# A helical minibinder against a DUF2892 protein

A mostly nonpolar helical surface offers a binder few charges to pair with, so recognition depends heavily on how side chains fit together. This site, on a bacterial DUF2892 domain-containing protein, is rich in aromatic and small residues, with scattered polar groups. The 72-residue minibinder meets it with two helices and their connecting loop.

Target sequence: MEPNQLAHDRVREHTAPHVNQQIDRLTRASIAEHVEQGSEAIARRLAELDQEWDVDRALMVNFALAGAATFTAGITRFATSSPFGPRRKGFLYFFGTQLGFLLLHGVAGWCPPASVFRRLGFRTQREIEVERAALRDALSVPVDRRLAAS

Starting binder: MSEEERERERRRRLAEKLFLAGMAFMRMMIDISIGLVALDPDMPPEEKEAFARDMFAFFDEAEERMEEALRQ

Modelled complex:
């Protein structure tokens, strides 16, 4: 696997090196484990990788849910209370914070919540592709050639 | 372990991971918004305190409901 595939990953650039190293160790271990188990295990893992939530997807869902909750609260709350009270201003700061981080992620490719998600083990699309590509390469090598190479 | 048991365990781990991510995400949004409120010179101090109390009460309630849902 080419290290340059990860060279310009903005999320990795803003992730603590130890967290990146842990993620990379787990990726390498997963590749080695499934290659050792054989082609059926590789095929199952490839299917799992297709369903894995990358960090961007997880963030996108959280921004959408937070925005939906904030919008719903705004409609129900302001339908029965003064639109000019101080609590409306706090609500707008909360909503603005969500939009600001979403904008930052869209422009810069990362936002502060992404760093937390990385510590929880969410991988980037490029990191998932590293594993997928390695497993596809291993799946295409016939058993006879693997035995001859040993 | 059966294939069905492996899939169920994987979904449970994902759900737990998404729960922790969601709570951490919400807490960060709340903390930043409280900081912005604190910096607003036109907002009375008692309203700043009420906002912070309301946001933490919201967070605690959301966390409790999500933990209850994960137990079921």
């Amino acid at each position: 696997m080419e290290p340059n595939q990860l060279a310009h990953d903005r999320v990795r650039e803003h992730t603590a090196p130890h967290v990146n190293q842990q993620i990379d160790r787990l990726t390498r271990a997963s590749i080695a484990e499934h290659v050792e188990q054989g082609s059926e295990a590789i095929a199952r893992r490839l299917a799992e990788l297709d369903q894995e939530w990358d960090v961007d997807r997880a963030l996108m869902v959280n921004f959408a849910l937070a925005g939906a909750a904030t919008f719903t609260a705004g409609i129900t709350r302001f339908a029965t209370s003064s639109p000019f009270g101080p609590r409306r201003k706090g609500f707008l700061y909360f909503f603005g914070t969500q939009l600001g981080f979403l904008l930052l992620h869209g422009v810069a490719g990362w936002c502060p919540p992404a760093s937390v998600f990385r510590r929880l083990g969410f991988r980037t699309q490029r990191e998932i592709e590293v594993e997928r590509a390695a497993l596809r390469d291993a799946l295409s090598v016939p058993v006879d050639r693997r035995l001859a190479a040993s | 372990m059966s294939e069905e048991e492996r899939e169920r365990e994987r979904r449970r781990r994902l759900a737990e991971k998404l729960f922790l991510a969601g709570m951490a995400f919400m807490r960060m949004m709340i903390d930043i918004s409280i900081g912005l409120v604190a910096l607003d010179p036109d907002m009375p101090p008692e309203e700043k305190e009420a906002f912070a109390r309301d946001m933490f009460a919201f967070f605690d309630e959301a966390e409790e409901r999500m933990e209850e849902a994960l137990r079921q």

None of these binders has been made or tested, and all structures and binding effects are computed. Each step applies several mutations to the best design so far, so an outcome belongs to the whole set.

## Helix 1 and its flanks

Step 1. With F25N, L36M and M43F, the binder is predicted to bind the target more tightly, and all three carry forward. Binder F25 lies against target L59, N62, F63, P113 and F117, while the smaller N25 keeps only P113, so contacts do not explain this part. M36 stays on target Y93. In the loop, F43 rests on target P86 and K89, where methionine only grazed P86, which may help.

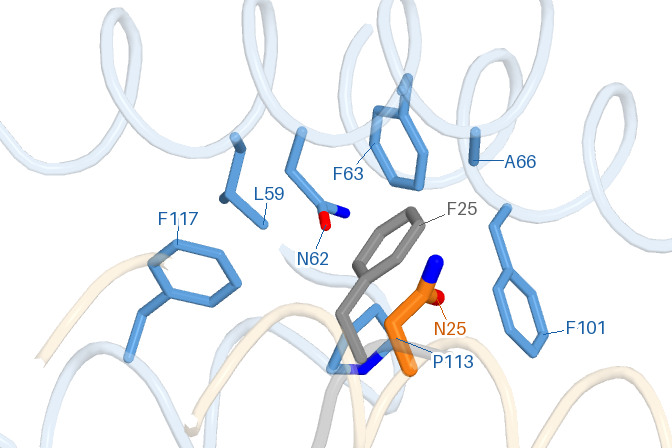
F25N near target N62, F63 and P113, with the old side chain gray, the new one orange and target residues blue. Here and below, any dashes link polar atoms that lie close in one sampled model; the text goes by what most predictions agree on, which may be fewer bonds.

Step 2. As a result of K17F, L18V and F51R, much predicted affinity is lost, and the variant cannot be placed reliably. The mutations shorten binder L18, which fits against target W53, A58 and F122, and replace K17 beside target L120. They also put a charge where binder F51 covers target G90, possibly too near target R87 and K89.

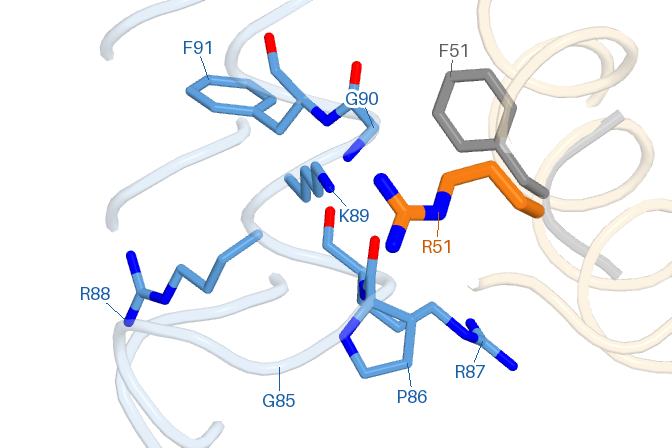
F51R near target R87, K89 and G90, overlaid on the earlier design's pose.

Step 3. Once R10Q, A21I and S33M are in the sequence, computed affinity is far lower, again without a dependable binding mode. Glutamine cannot keep binder R10's salt bridge to target E48. Binder A21 sits against target F117, and S33 against target Y93 and F94, so larger side chains may hold the helix off the surface.

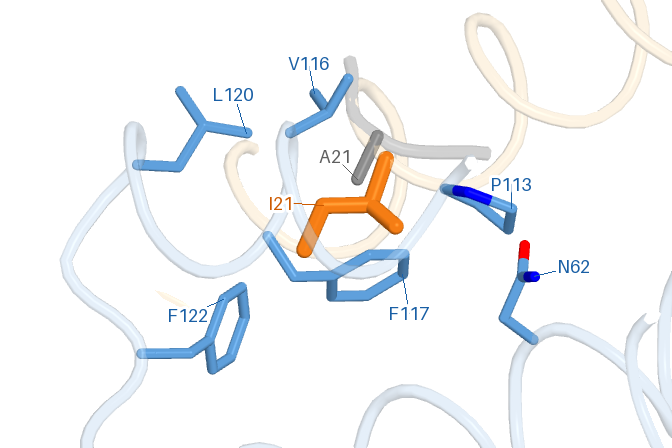
A21I near target V116, F117 and L120, overlaid on the earlier design's pose.

## The face around target A73 and F78

Step 4. Between the best design so far and the M26I, F58M variant, the better predicted binder is the variant, which carries forward. Binder F58 only brushes target R77, but M58 settles among target T70, A73, G74, F78, F91 and F94. A flexible, nonpolar chain probably enters where a rigid ring cannot. Binder I26 trades a faint touch on target F94 for packing against A66 and T70, and the helix 1 backbone gains hydrogen bonds to target N62.

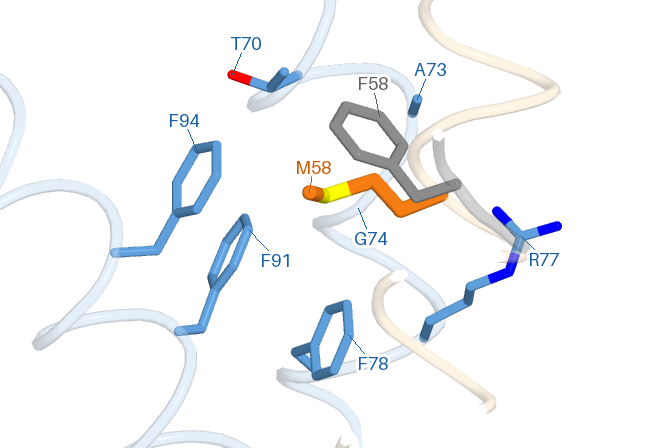
F58M among target T70, A73, G74, F78 and F94.

Step 5. With F43Y and D54M, the modelled binder holds the target less tightly. Binder Y43 keeps target P86 and adds a hydrogen bond to its backbone. M54, however, finds no lasting partner, whereas D54 lies against target F78 and forms a salt bridge with R87. Losing that charge pair is the likelier cost.

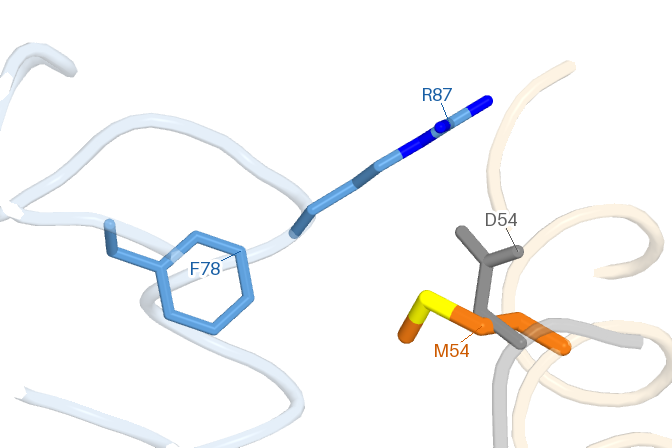
D54M beside target F78 and R87.

Step 6. As a result of K17F, D54Y and R65F, predicted affinity falls sharply. The new rings all reach the target, but each removes a polar interaction: binder K17's hydrogen bond to the target L120 backbone, D54's salt bridge to target R87, and R65's hydrogen bond to target T72. Binder L18 also leaves target F122, suggesting that the added bulk disturbs the fit.

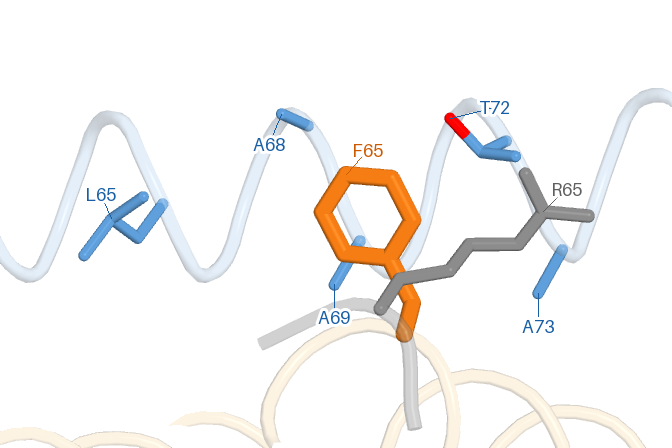
R65F beside target A68, A69 and T72.

## The central contacts of both helices

Step 7. Once N25F, A57T and L70V are in place, expected affinity is much lower. Restoring binder F25 adds target A66 and Q98 to the contacts with F63 and P113, and T57 leans on target R77. The shorter V70 lets go of target L65, and binder K17 loses its hydrogen bond. Together with step 1, this hints that wider contact at position 25 is no advantage.

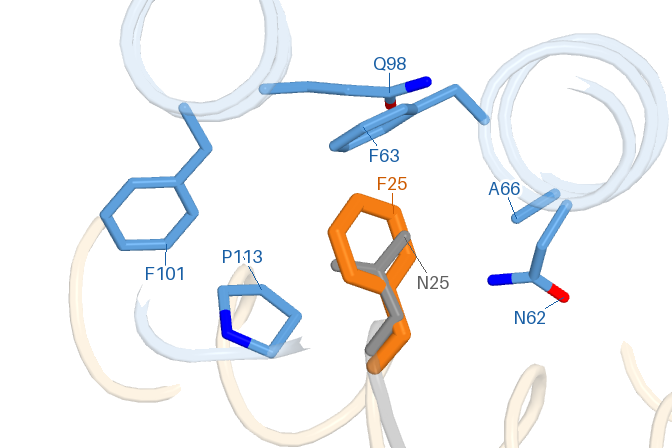
N25F near target F63, A66, Q98 and P113.

Step 8. Of the best design so far and the L18S, M58Y variant, the former is by far the better predicted binder. Binder S18 is too short to cover target W53 and A58, and hardly reaches F122. Y58 hydrogen-bonds to target T70 but gives up methionine's contacts with target G74, F78, F91 and F94. The new polar bonds apparently cannot repay the lost nonpolar packing.

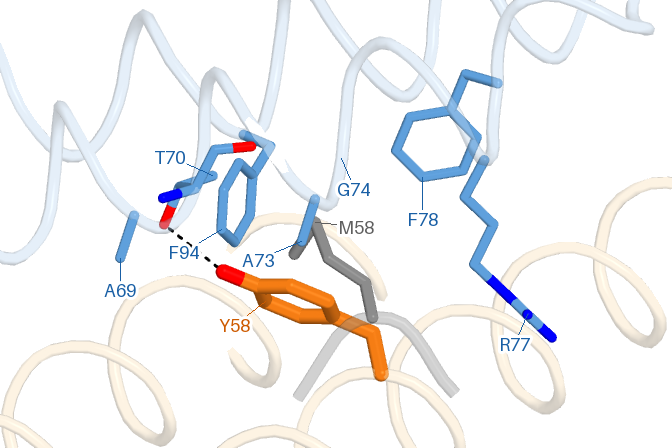
M58Y near target T70, A73 and F78.

Step 9. With L18Q and M58K, the binder is predicted to bind far less tightly. Binder Q18 still meets target W53 and F122, and hydrogen-bonds to N62. K58 makes no stable contact, probably because its charge suits the nonpolar pocket poorly, and binder I26 comes away from target A66 and T70.

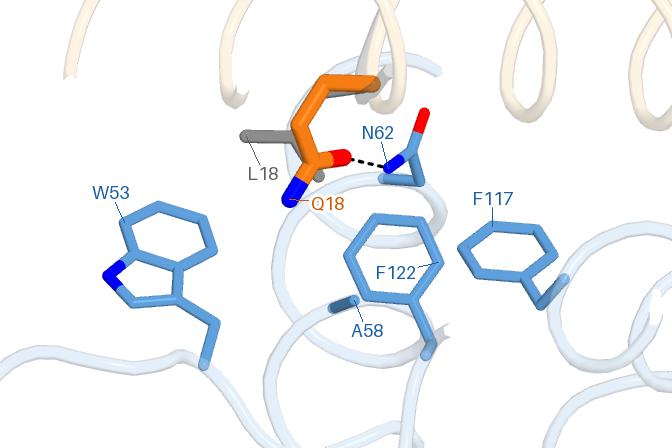
L18Q near target W53, N62 and F122.

Step 10. As a result of A21F, N25W and M55L, much computed affinity is lost, and no trustworthy complex emerges. Two large rings arrive a helical turn apart, facing target F117 and P113, where they may simply not fit. Leucine also replaces binder M55, which nestles against target F78, F91 and F94.

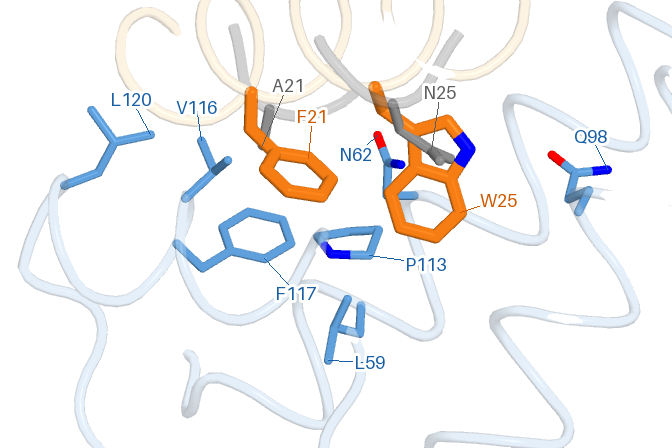
N25W and A21F near target N62, P113 and F117.

Step 11. Once L14V, M58K and M66V are present, predicted affinity is lower. Binder K58 again abandons the pocket, this time lying near the like charge of target R77. Both valines seem too short: V14 keeps target W53 but loses F122, and V66 loses methionine's hold on target L65, A66 and A69.

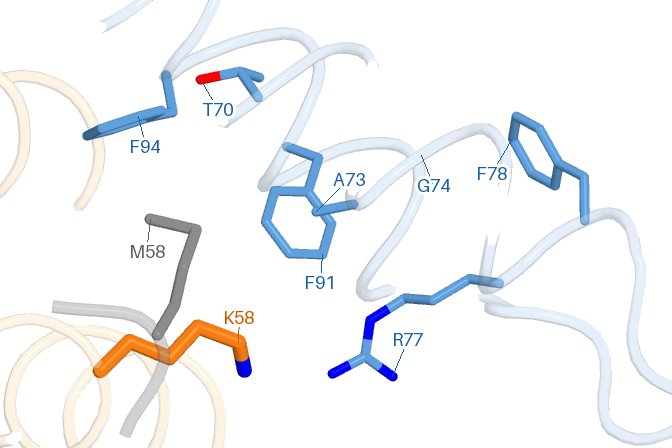
M58K near target R77, F78 and F94.

Step 12. Between the best design so far and the N25I, E47W, A69V variant, the calculations strongly favor the former. Binder I25 adds target F117, W47 reaches beyond target P86 to R87, and V69 loses a faint touch on target L65. Elsewhere, binder M28 leaves target F101, F51 leaves target F78, and G22 loses its backbone hydrogen bond to target N62. The local gains may come at the expense of overall seating.

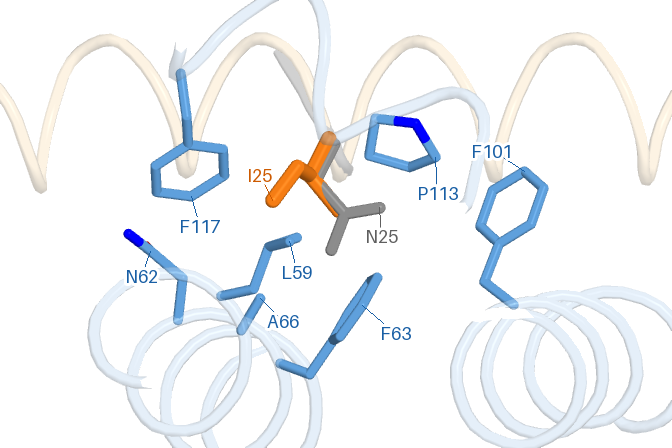
N25I near target F63, P113 and F117.

## The outer contacts and the loop

Step 13. With R10N, F51G and A62F, the modelled binder binds much less tightly. Binder N10 cannot maintain the salt bridge to target E48, and G51 leaves target F78 and G90 uncovered. Binder A62 fits against target A69 and T70, but F62 makes no lasting contact, suggesting too little room for a ring.

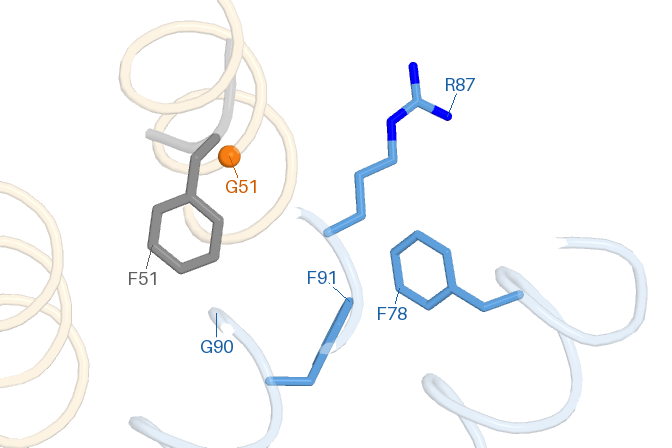
F51G near target F78 and G90.

Step 14. As a result of A21G, P44S and R65I, predicted affinity is gained, and all three carry forward. Binder G21 only skims target N62, V116, F117 and L120, perhaps easing a tight spot. S44 releases target P86, while nearby binder D42 gains a salt bridge to target K89. I65 keeps arginine's packing on target A69, T72 and A73 without its hydrogen bond. The binder's hydrogen bonds to target N62 and L120 also disappear, so they seem dispensable.

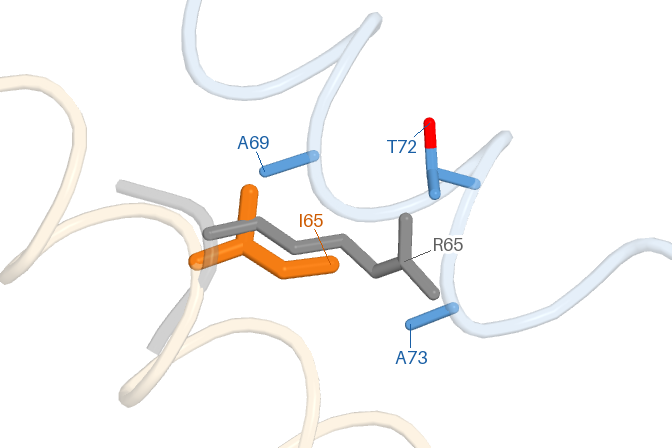
R65I beside target A69, T72 and A73.

Step 15. Once E47D, A57I and E64A are in the sequence, expected affinity is about the same, and they are not kept. Binder D47 still touches target P86, I57 meets target R77 as alanine does, and position 64 has no regular partner either way.

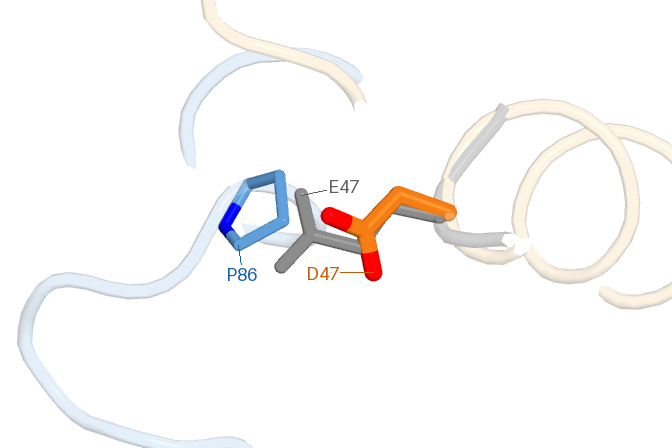
E47D beside target P86, in step 15.

Step 16. Of the best design so far and the E47D, A57I, A69L variant, neither is clearly the better predicted binder, so nothing carries forward. Binder positions 47 and 57 behave as before, and L69, like alanine, only grazes target L65. A new hydrogen bond from binder N25 to target Q98 brings no evident benefit.

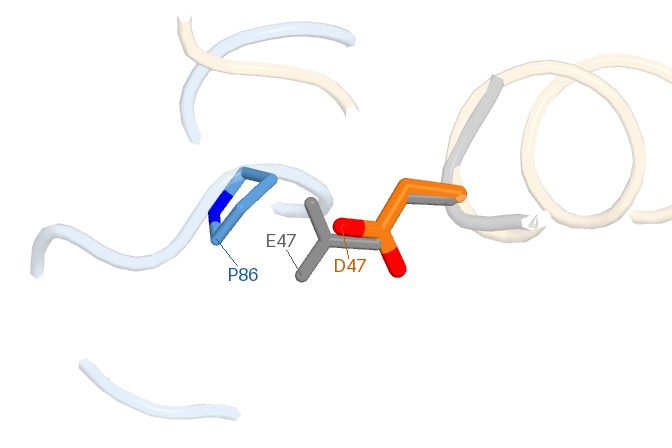
E47D beside target P86, in step 16.

## What the target wants

The best design overall comes from step 14 and carries A21G, F25N, M26I, L36M, M43F, P44S, F58M and R65I. It is predicted to bind far better than the starting binder, with a confidently modelled interface.

Final binder: MSEEERERERRRRLAEKLFLGGMANIRMMIDISIGMVALDPDFSPEEKEAFARDMFAMFDEAEEIMEEALRQ

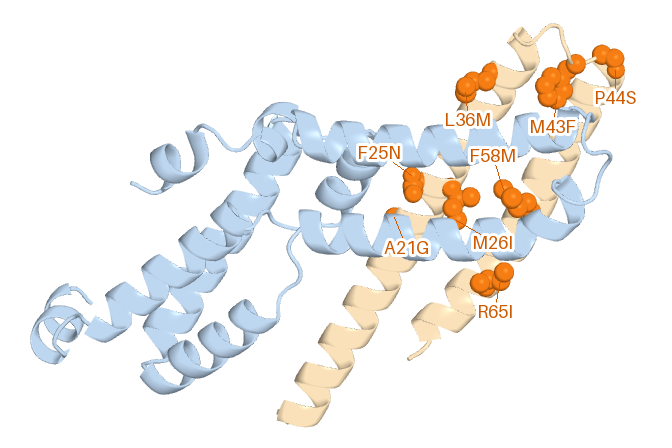
The final complex, with the target pale blue, the binder pale orange and side chains that differ from the start as orange spheres.

The predictions favor a nonpolar core matched to the available space, although no mutation is tested alone. Binder position 58 suits a flexible methionine reaching target F78 and F94, supported by binder I26, F51 and M55. Binder L14 and L18 cover target W53 and F122, while I65 and M66 lie around target A69. Binder M28, M29 and I32, never varied, pack against target F101.

The favored designs keep binder positions 21 and 62 small, with a modest, polar asparagine at 25. At the rim, they pair binder R10 with target E48, D54 with target R87, and the loop aspartates with target K89. Positions 47, 57, 64 and 69 tolerate some change.

The predictions argue against bulk at binder positions 21, 25 and 62, a ring or charge at 58, shorter or polar residues at 18, and removal of the rim salt bridges.